Scientist: The target is an antibiotic biosynthesis monooxygenase from Rhodospirillales.

Target sequence: MTGKSMAQGVWQLVRVEVRPDLVEAFLEVQGANAAGSRQEPGCERFQVARARGEEQPGGPAIFYFWEEFRDEAAIDAHRQAPHFQAWKRWLETQPDGAVTRKGIRLEPTGI

Starting nanobody: DVQLQASGGGSVQAGGSLRLSCVASQNISDFAFMGWYRQVPGSQRERVALIAGSFTLYAGSVEGRFTISRDNAKNSIYLQMNNLKPEDSAVYYCRALGREFYWGQGTQVTVSS

This is the structural model for those sequences.
């Protein structure tokens, strides 16, 4: 009758590389995005962490975002939110390669 | 180059109100966000409030008492400070993030008990 997957939710793992001189600005804009995201009714988790062990001397700072949304409508709403738009606008103003982002869409397994 | 001019500081008694203004030399819709920060001598600047579009974020110590707002037509943001306490005394700075950070000059707020 009502169908459901093995698990509900739309999760994302996002990796961001940030040129060292932009880290302060990145943390401010992403801090605002994370705080706003946690207030969204459809956002169940939003965490930002730095992977210092993966970083190389003279190389970029490396961050990971762990994002959990209730469903596709929730992530669509998130992408329209003003705190997300501030992050997106800031990212788009940076020189090519100064900040790079790669996200992987994930489905919870229920385990 | 971006310039931010903060104003509206002054002296008030505890429980009083002040409204700070910050006027930008350029269109504020171009910034990722703007905000208010404050500093007491011997301490680091702390974020008081931030605004990005319609999203606002406050320090816990001022939540419910301070309100940040923006007026794009006047290229300005504001900080309405109600129920002021002596611990709110500080130099208040306006800040904007475009490609990089920009700071305004400080405006002194002094709250006497």

Colleague: Every structure and outcome here comes from computational prediction, with no assay behind it.

Scientist: Numbering each chain sequentially, does Arg95Tyr/Arg99Phe in the binder's CDR3 weaken or strengthen predicted binding?

Colleague: It weakens it greatly. In the starting design, our baseline, Arg95 forms salt bridges with target Glu24 and Glu28, while Arg99 grazes target Trp90, Thr93 and Gln94. The variant has no reliable pose, and either substitution could be responsible.

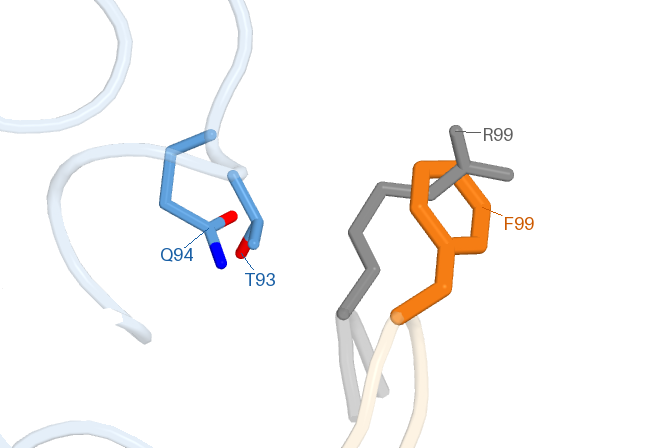
Arg99Phe overlaid on the earlier pose near target Thr93 and Gln94, with the old side chain gray, the new one orange and target residues blue. Each close-up shows one of several predicted models, with close polar atoms joined by dashes; the text counts only contacts that most of the models share.

Scientist: True or false: Asp30Glu/Phe101Tyr would cost the binder some predicted binding.

Colleague: True, binding is lost. Asp30 in CDR1 only brushes target Arg89, while Phe101 in CDR3 rests against target Glu24, Ala25 and Glu28. Both changes are conservative, yet the model cannot place this variant confidently, so the cause is unclear.

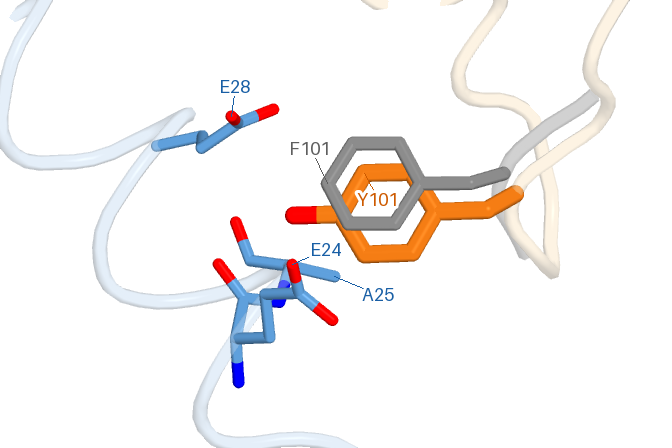
Phe101Tyr with target Glu24, Ala25 and Glu28.

Scientist: Is Ser29Leu/Leu50Met worth pursuing for binding?

Colleague: No, it is predicted to bind far worse. Ser29 in CDR1 skims target Arg89, and Leu50 in CDR2 covers target Ala32. Branched leucine may suit that small nonpolar spot better than flexible methionine, but the pose is uncertain and Ser29Leu could equally be responsible.

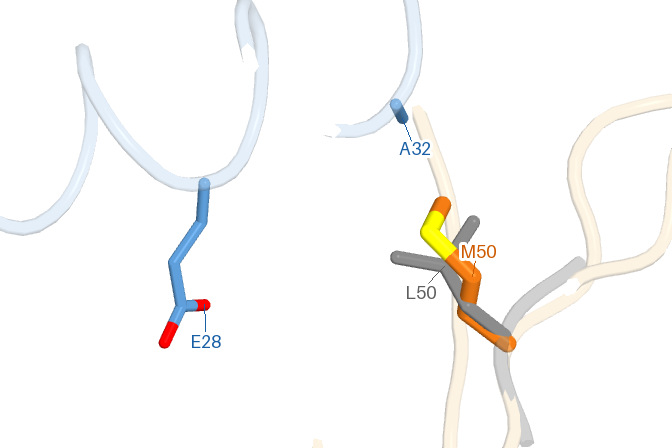
Leu50Met with target Glu28 and Ala32.

Scientist: Does Phe55Met/Leu57Ile in CDR2 compromise binding relative to the baseline?

Colleague: Yes, severely, in the prediction. Phe55 lies across target Ala32, Ala35, Gly36, Pro82 and His83, and Leu57 also meets Ala35. Small helix residues leave a surface that a flat ring can cover, which methionine may do less well. No dependable pose emerges, and the two effects can't be separated.

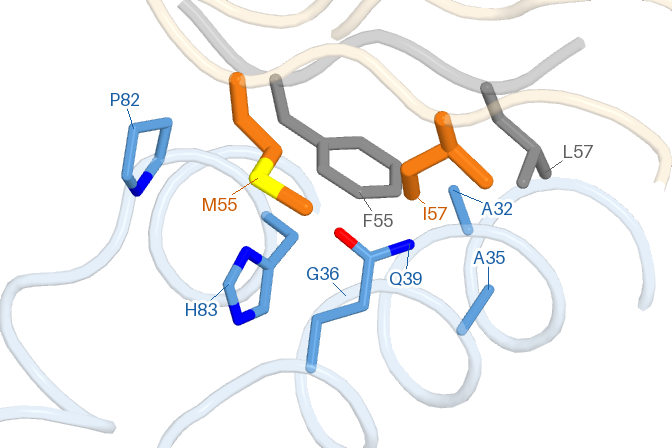
Phe55Met/Leu57Ile with target Ala32, Ala35, Gly36, Gln39, Pro82 and His83.

Scientist: Is Gly98Leu/Phe101Leu in CDR3 better, worse or the same for predicted binding?

Colleague: Better, and it becomes the baseline. Gly98 grazes target Trp90, and Leu98 lightly reaches Thr93 too. Leu101 keeps the phenylalanine's packing against target Glu24 and Ala25 but gives up Glu28. Nearby, binder Leu97 gains packing against target Val29, and binder Arg99 gains a backbone hydrogen bond to Trp90, though it now approaches the similarly charged target Arg19. The loop may be seated better, but neither substitution can take the credit alone.

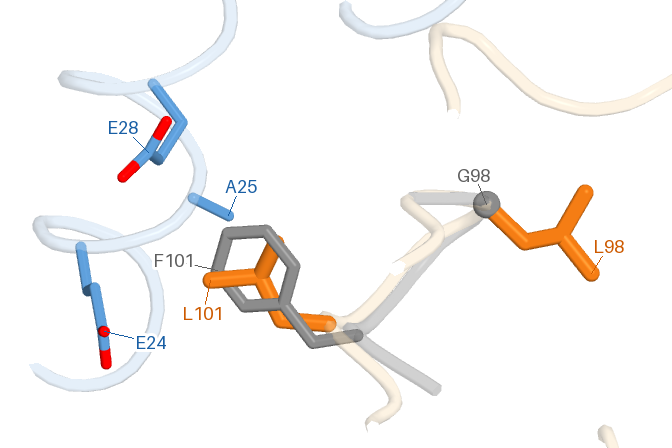
Gly98Leu/Phe101Leu with target Glu24, Ala25 and Glu28.

Scientist: What does Ala52Thr in CDR2 do to affinity?

Colleague: It reduces the predicted affinity. Ala52 has only glancing contact with target Pro82 and Ala86. Threonine packs properly against Ala86, but the binder's Ala32 loses its packing against target Trp90. Extra bulk here may ease a neighboring loop away from the target.

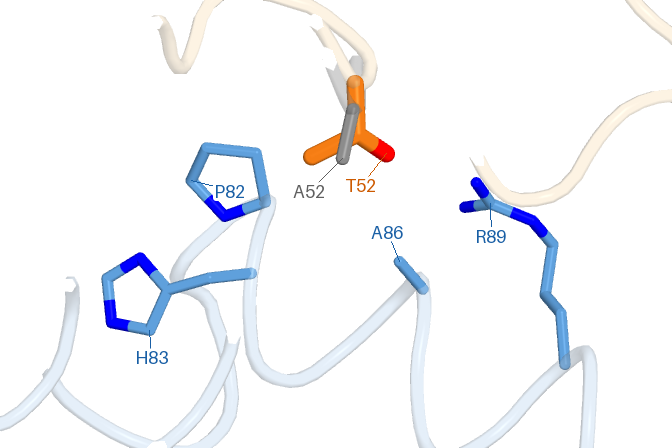
Ala52Thr with target Pro82, His83, Ala86 and Arg89.

Scientist: Does Arg99Phe on its own weaken or strengthen binding?

Colleague: It sharply weakens predicted binding. Arg99 hydrogen-bonds to target Trp90 through the backbone and sits near target Arg19. Removing that repulsion sounds helpful, yet the phenylalanine variant has no trustworthy pose. The contacts don't explain why.

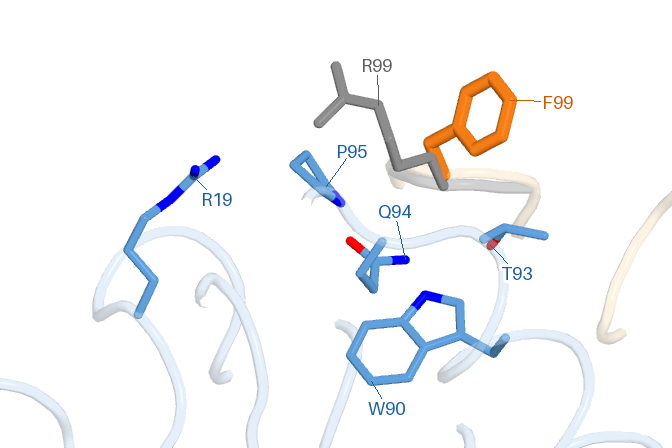
Arg99Phe with target Arg19, Trp90, Thr93, Gln94 and Pro95.

Scientist: True or false: Asp30Glu/Ser54Ile would cost some binding.

Colleague: True, the predicted loss is large. Asp30 brushes target Arg89, and Ser54 in CDR2 brushes target Pro82. Such light contacts don't account for the variant's lack of a reliable pose. Asp30Glu has now appeared in two losing pairs, but never alone.

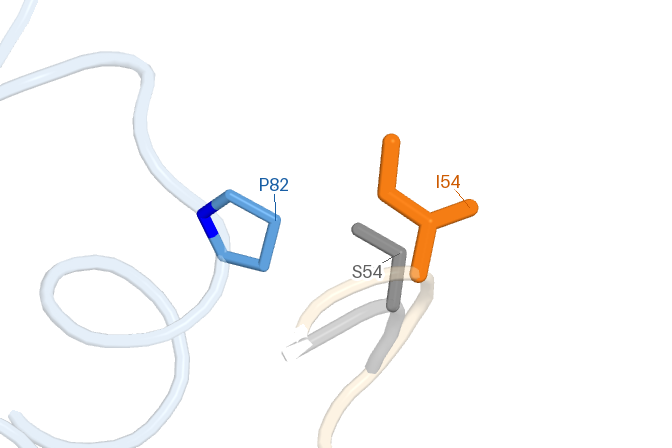
Ser54Ile with target Pro82.

Scientist: Is Ala32Val/Arg99Phe worth pursuing?

Colleague: No, computed binding is much worse. In the binder's CDR1, Val32 keeps alanine's packing against target Trp90 and adds Ala86. Phe99 retains the backbone bond to Trp90 and removes the repulsion with target Arg19. Binder Asp30 gains a backbone hydrogen bond to target Arg89, while binder Phe55 loses target Ala35. Since Arg99Phe alone also fares badly, it is the likelier cause.

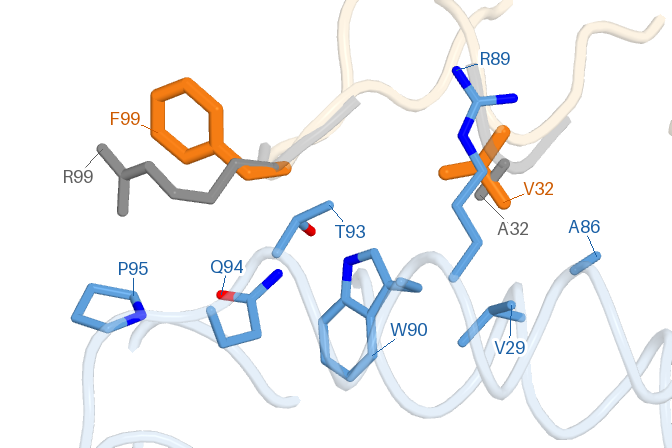
Ala32Val/Arg99Phe with target Val29, Ala86, Arg89, Trp90, Thr93, Gln94 and Pro95.

Scientist: Does Arg95Tyr alone compromise binding relative to the baseline?

Colleague: Yes, it is predicted to. The salt bridges to target Glu24 and Glu28 give way to a hydrogen bond with Glu28. Binder Tyr37 and Leu101 gain packing against Glu28, and binder Asp30 gains a backbone bond to target Arg89. However, binder Ala32 comes off target Trp90 and binder Phe55 off target Ala35, suggesting that this baseline accommodates tyrosine at a cost elsewhere.

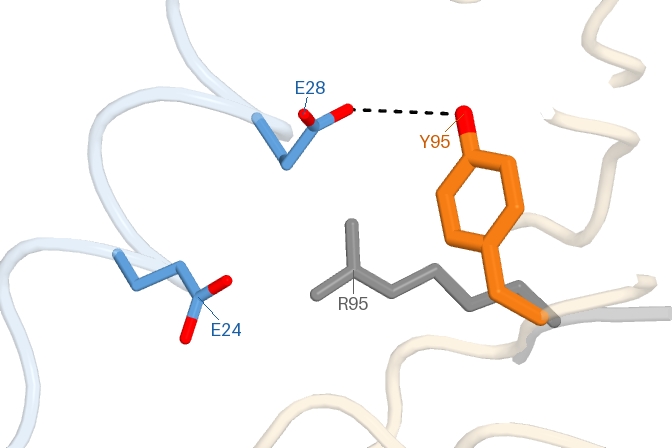
Arg95Tyr with target Glu24 and Glu28.

Scientist: Is Leu57Phe better, worse or the same for binding?

Colleague: Far worse, by prediction. Leu57 rests on target Ala35, and with phenylalanine the model finds no convincing pose. A rigid ring may be too bulky beside binder Phe55, which covers the same alanine.

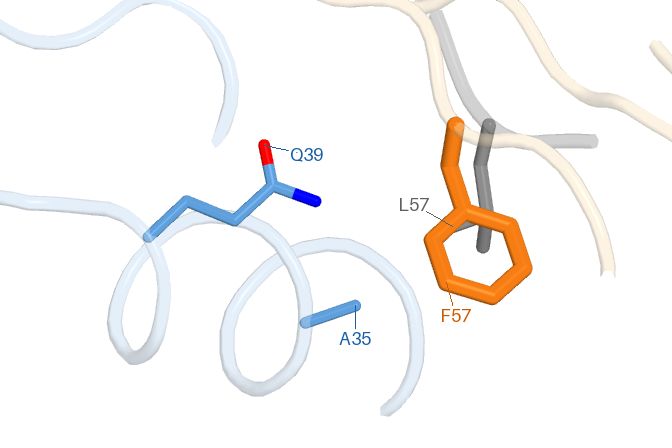
Leu57Phe with target Ala35 and Gln39.

Scientist: What does Phe33Leu in CDR1 do to affinity?

Colleague: It raises the predicted affinity, and this variant becomes the baseline. Leucine packs against target Glu28 and Val29, just as phenylalanine does, so the contacts alone don't explain the gain. A smaller hydrophobic side chain may fit more comfortably against this helix.

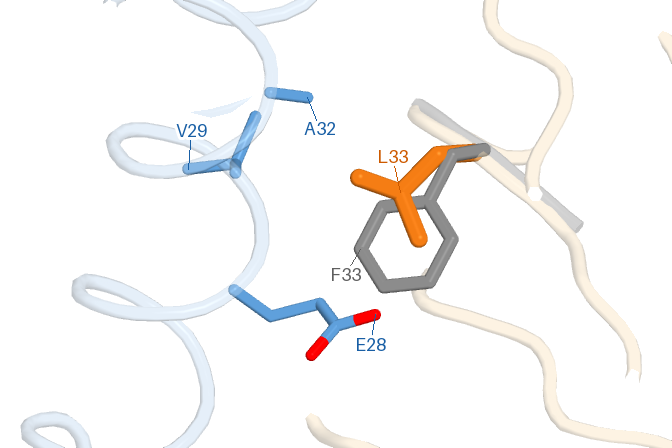
Phe33Leu with target Glu28, Val29 and Ala32.

Scientist: Does Arg95Trp/Leu98Asp weaken or strengthen binding?

Colleague: It weakens it greatly in the model, leaving no reliable pose. Arg95 pairs with target Glu24 and Glu28, and Leu98 at this point makes a backbone hydrogen bond to target Trp90. Tryptophan may be too large near the glutamates, or aspartate may be ill suited beside the nonpolar ring of Trp90.

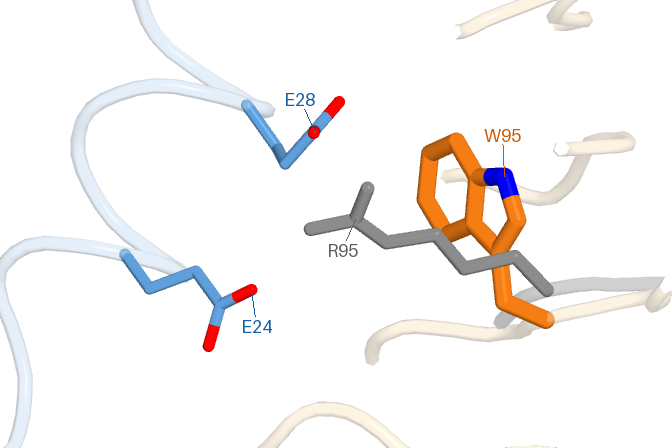
Arg95Trp with target Glu24 and Glu28.

Scientist: True or false: Ser54Leu/Leu57Arg would cost some binding.

Colleague: True, much of the predicted binding is lost. Ser54 skims target Pro82 and Leu57 covers target Ala35, whereas the variant can't be placed with confidence. Arginine brings charge to a nonpolar contact, which may hurt, though the bulkier residue at 54 could too.

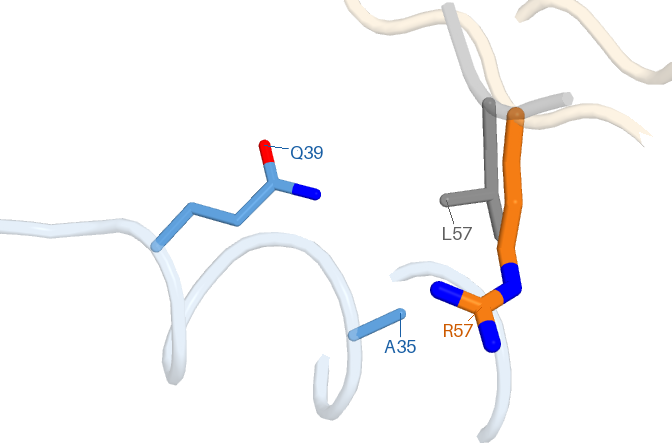
Leu57Arg with target Ala35 and Gln39.

Scientist: Is Arg95Tyr worth pursuing on the current baseline?

Colleague: Yes, it is predicted to bind better, and it becomes the baseline. Tyrosine replaces the salt bridges to target Glu24 and Glu28 by both hydrogen-bonding to Glu28 and packing against it. Binder Tyr37 also gains packing there, and binder Arg99 adds a backbone hydrogen bond to target Gln94.

The only difference from the earlier step with Arg95Tyr alone is Phe33Leu. Binder positions 33 and 95 both meet Glu28, so the smaller leucine plausibly leaves room for the tyrosine ring. A substitution's value can depend on its neighbors.

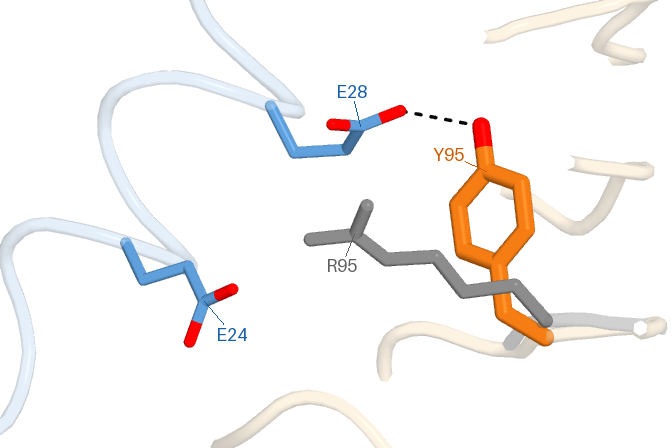
Arg95Tyr with target Glu24 and Glu28.

Scientist: Does Glu100Gly in CDR3 compromise binding relative to the baseline?

Colleague: No, predicted binding is about the same, and the baseline keeps Glu100. That glutamate lies near the similarly charged target Asp21, while glycine merely grazes target Ala25. The repulsion may be weak, or relieving it may be offset by a more flexible loop.

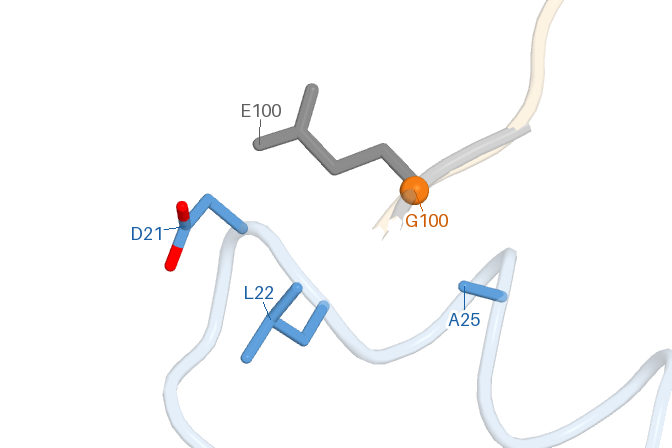
Glu100Gly with target Asp21, Leu22 and Ala25.

Scientist: Which design is best overall?

Colleague: The one carrying Phe33Leu/Arg95Tyr/Gly98Leu/Phe101Leu. It has a confidently modelled interface and is predicted to bind far better than the starting design.

Final sequence: DVQLQASGGGSVQAGGSLRLSCVASQNISDFALMGWYRQVPGSQRERVALIAGSFTLYAGSVEGRFTISRDNAKNSIYLQMNNLKPEDSAVYYCYALLRELYWGQGTQVTVSS

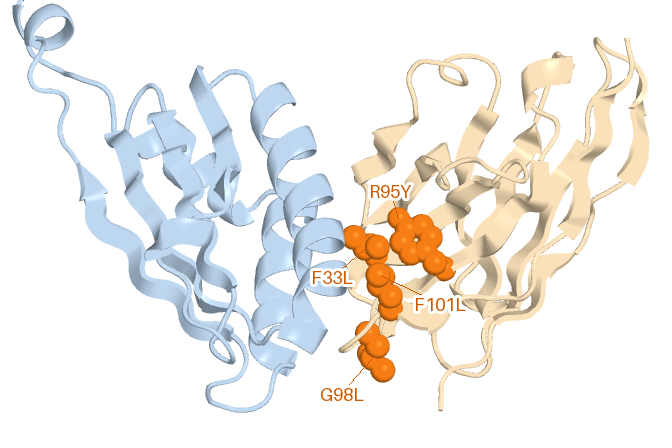
The whole final complex, with the target pale blue, the binder pale orange and side chains that differ from the start as orange spheres.

Scientist: So what does this target want from a binder?

Colleague: The predictions favor a close hydrophobic fit along the target helix from Glu24 to Gly36, with polar partners for its glutamates. Target Glu28 is the hub, taking hydrogen bonds from binder Tyr37 and Tyr95 and a salt bridge from framework Arg47. Framework Arg45 pairs with target Glu24. Leucines at binder positions 33, 97 and 101 cover the surface around target Ala25, Glu28 and Val29, and Tyr95 is favored only with Leu33 present.

In CDR2, the predictions favor keeping the broad ring of Phe55, flanked by Leu50 and Leu57, over target Ala32, Ala35, Gly36, Pro82 and His83. In CDR3, Leu97 packs against target Trp90, Leu98 and Arg99 form backbone hydrogen bonds with it, and Arg99 also reaches target Gln94 and Pro95.

They disfavor phenylalanine at binder positions 57 and 99 and threonine at 52. Larger residues at 54 and aspartate at 98 are suspect too, though they appear only in paired substitutions. Removing a nearby like charge at 99 or 100 brings no predicted gain with the replacements tried.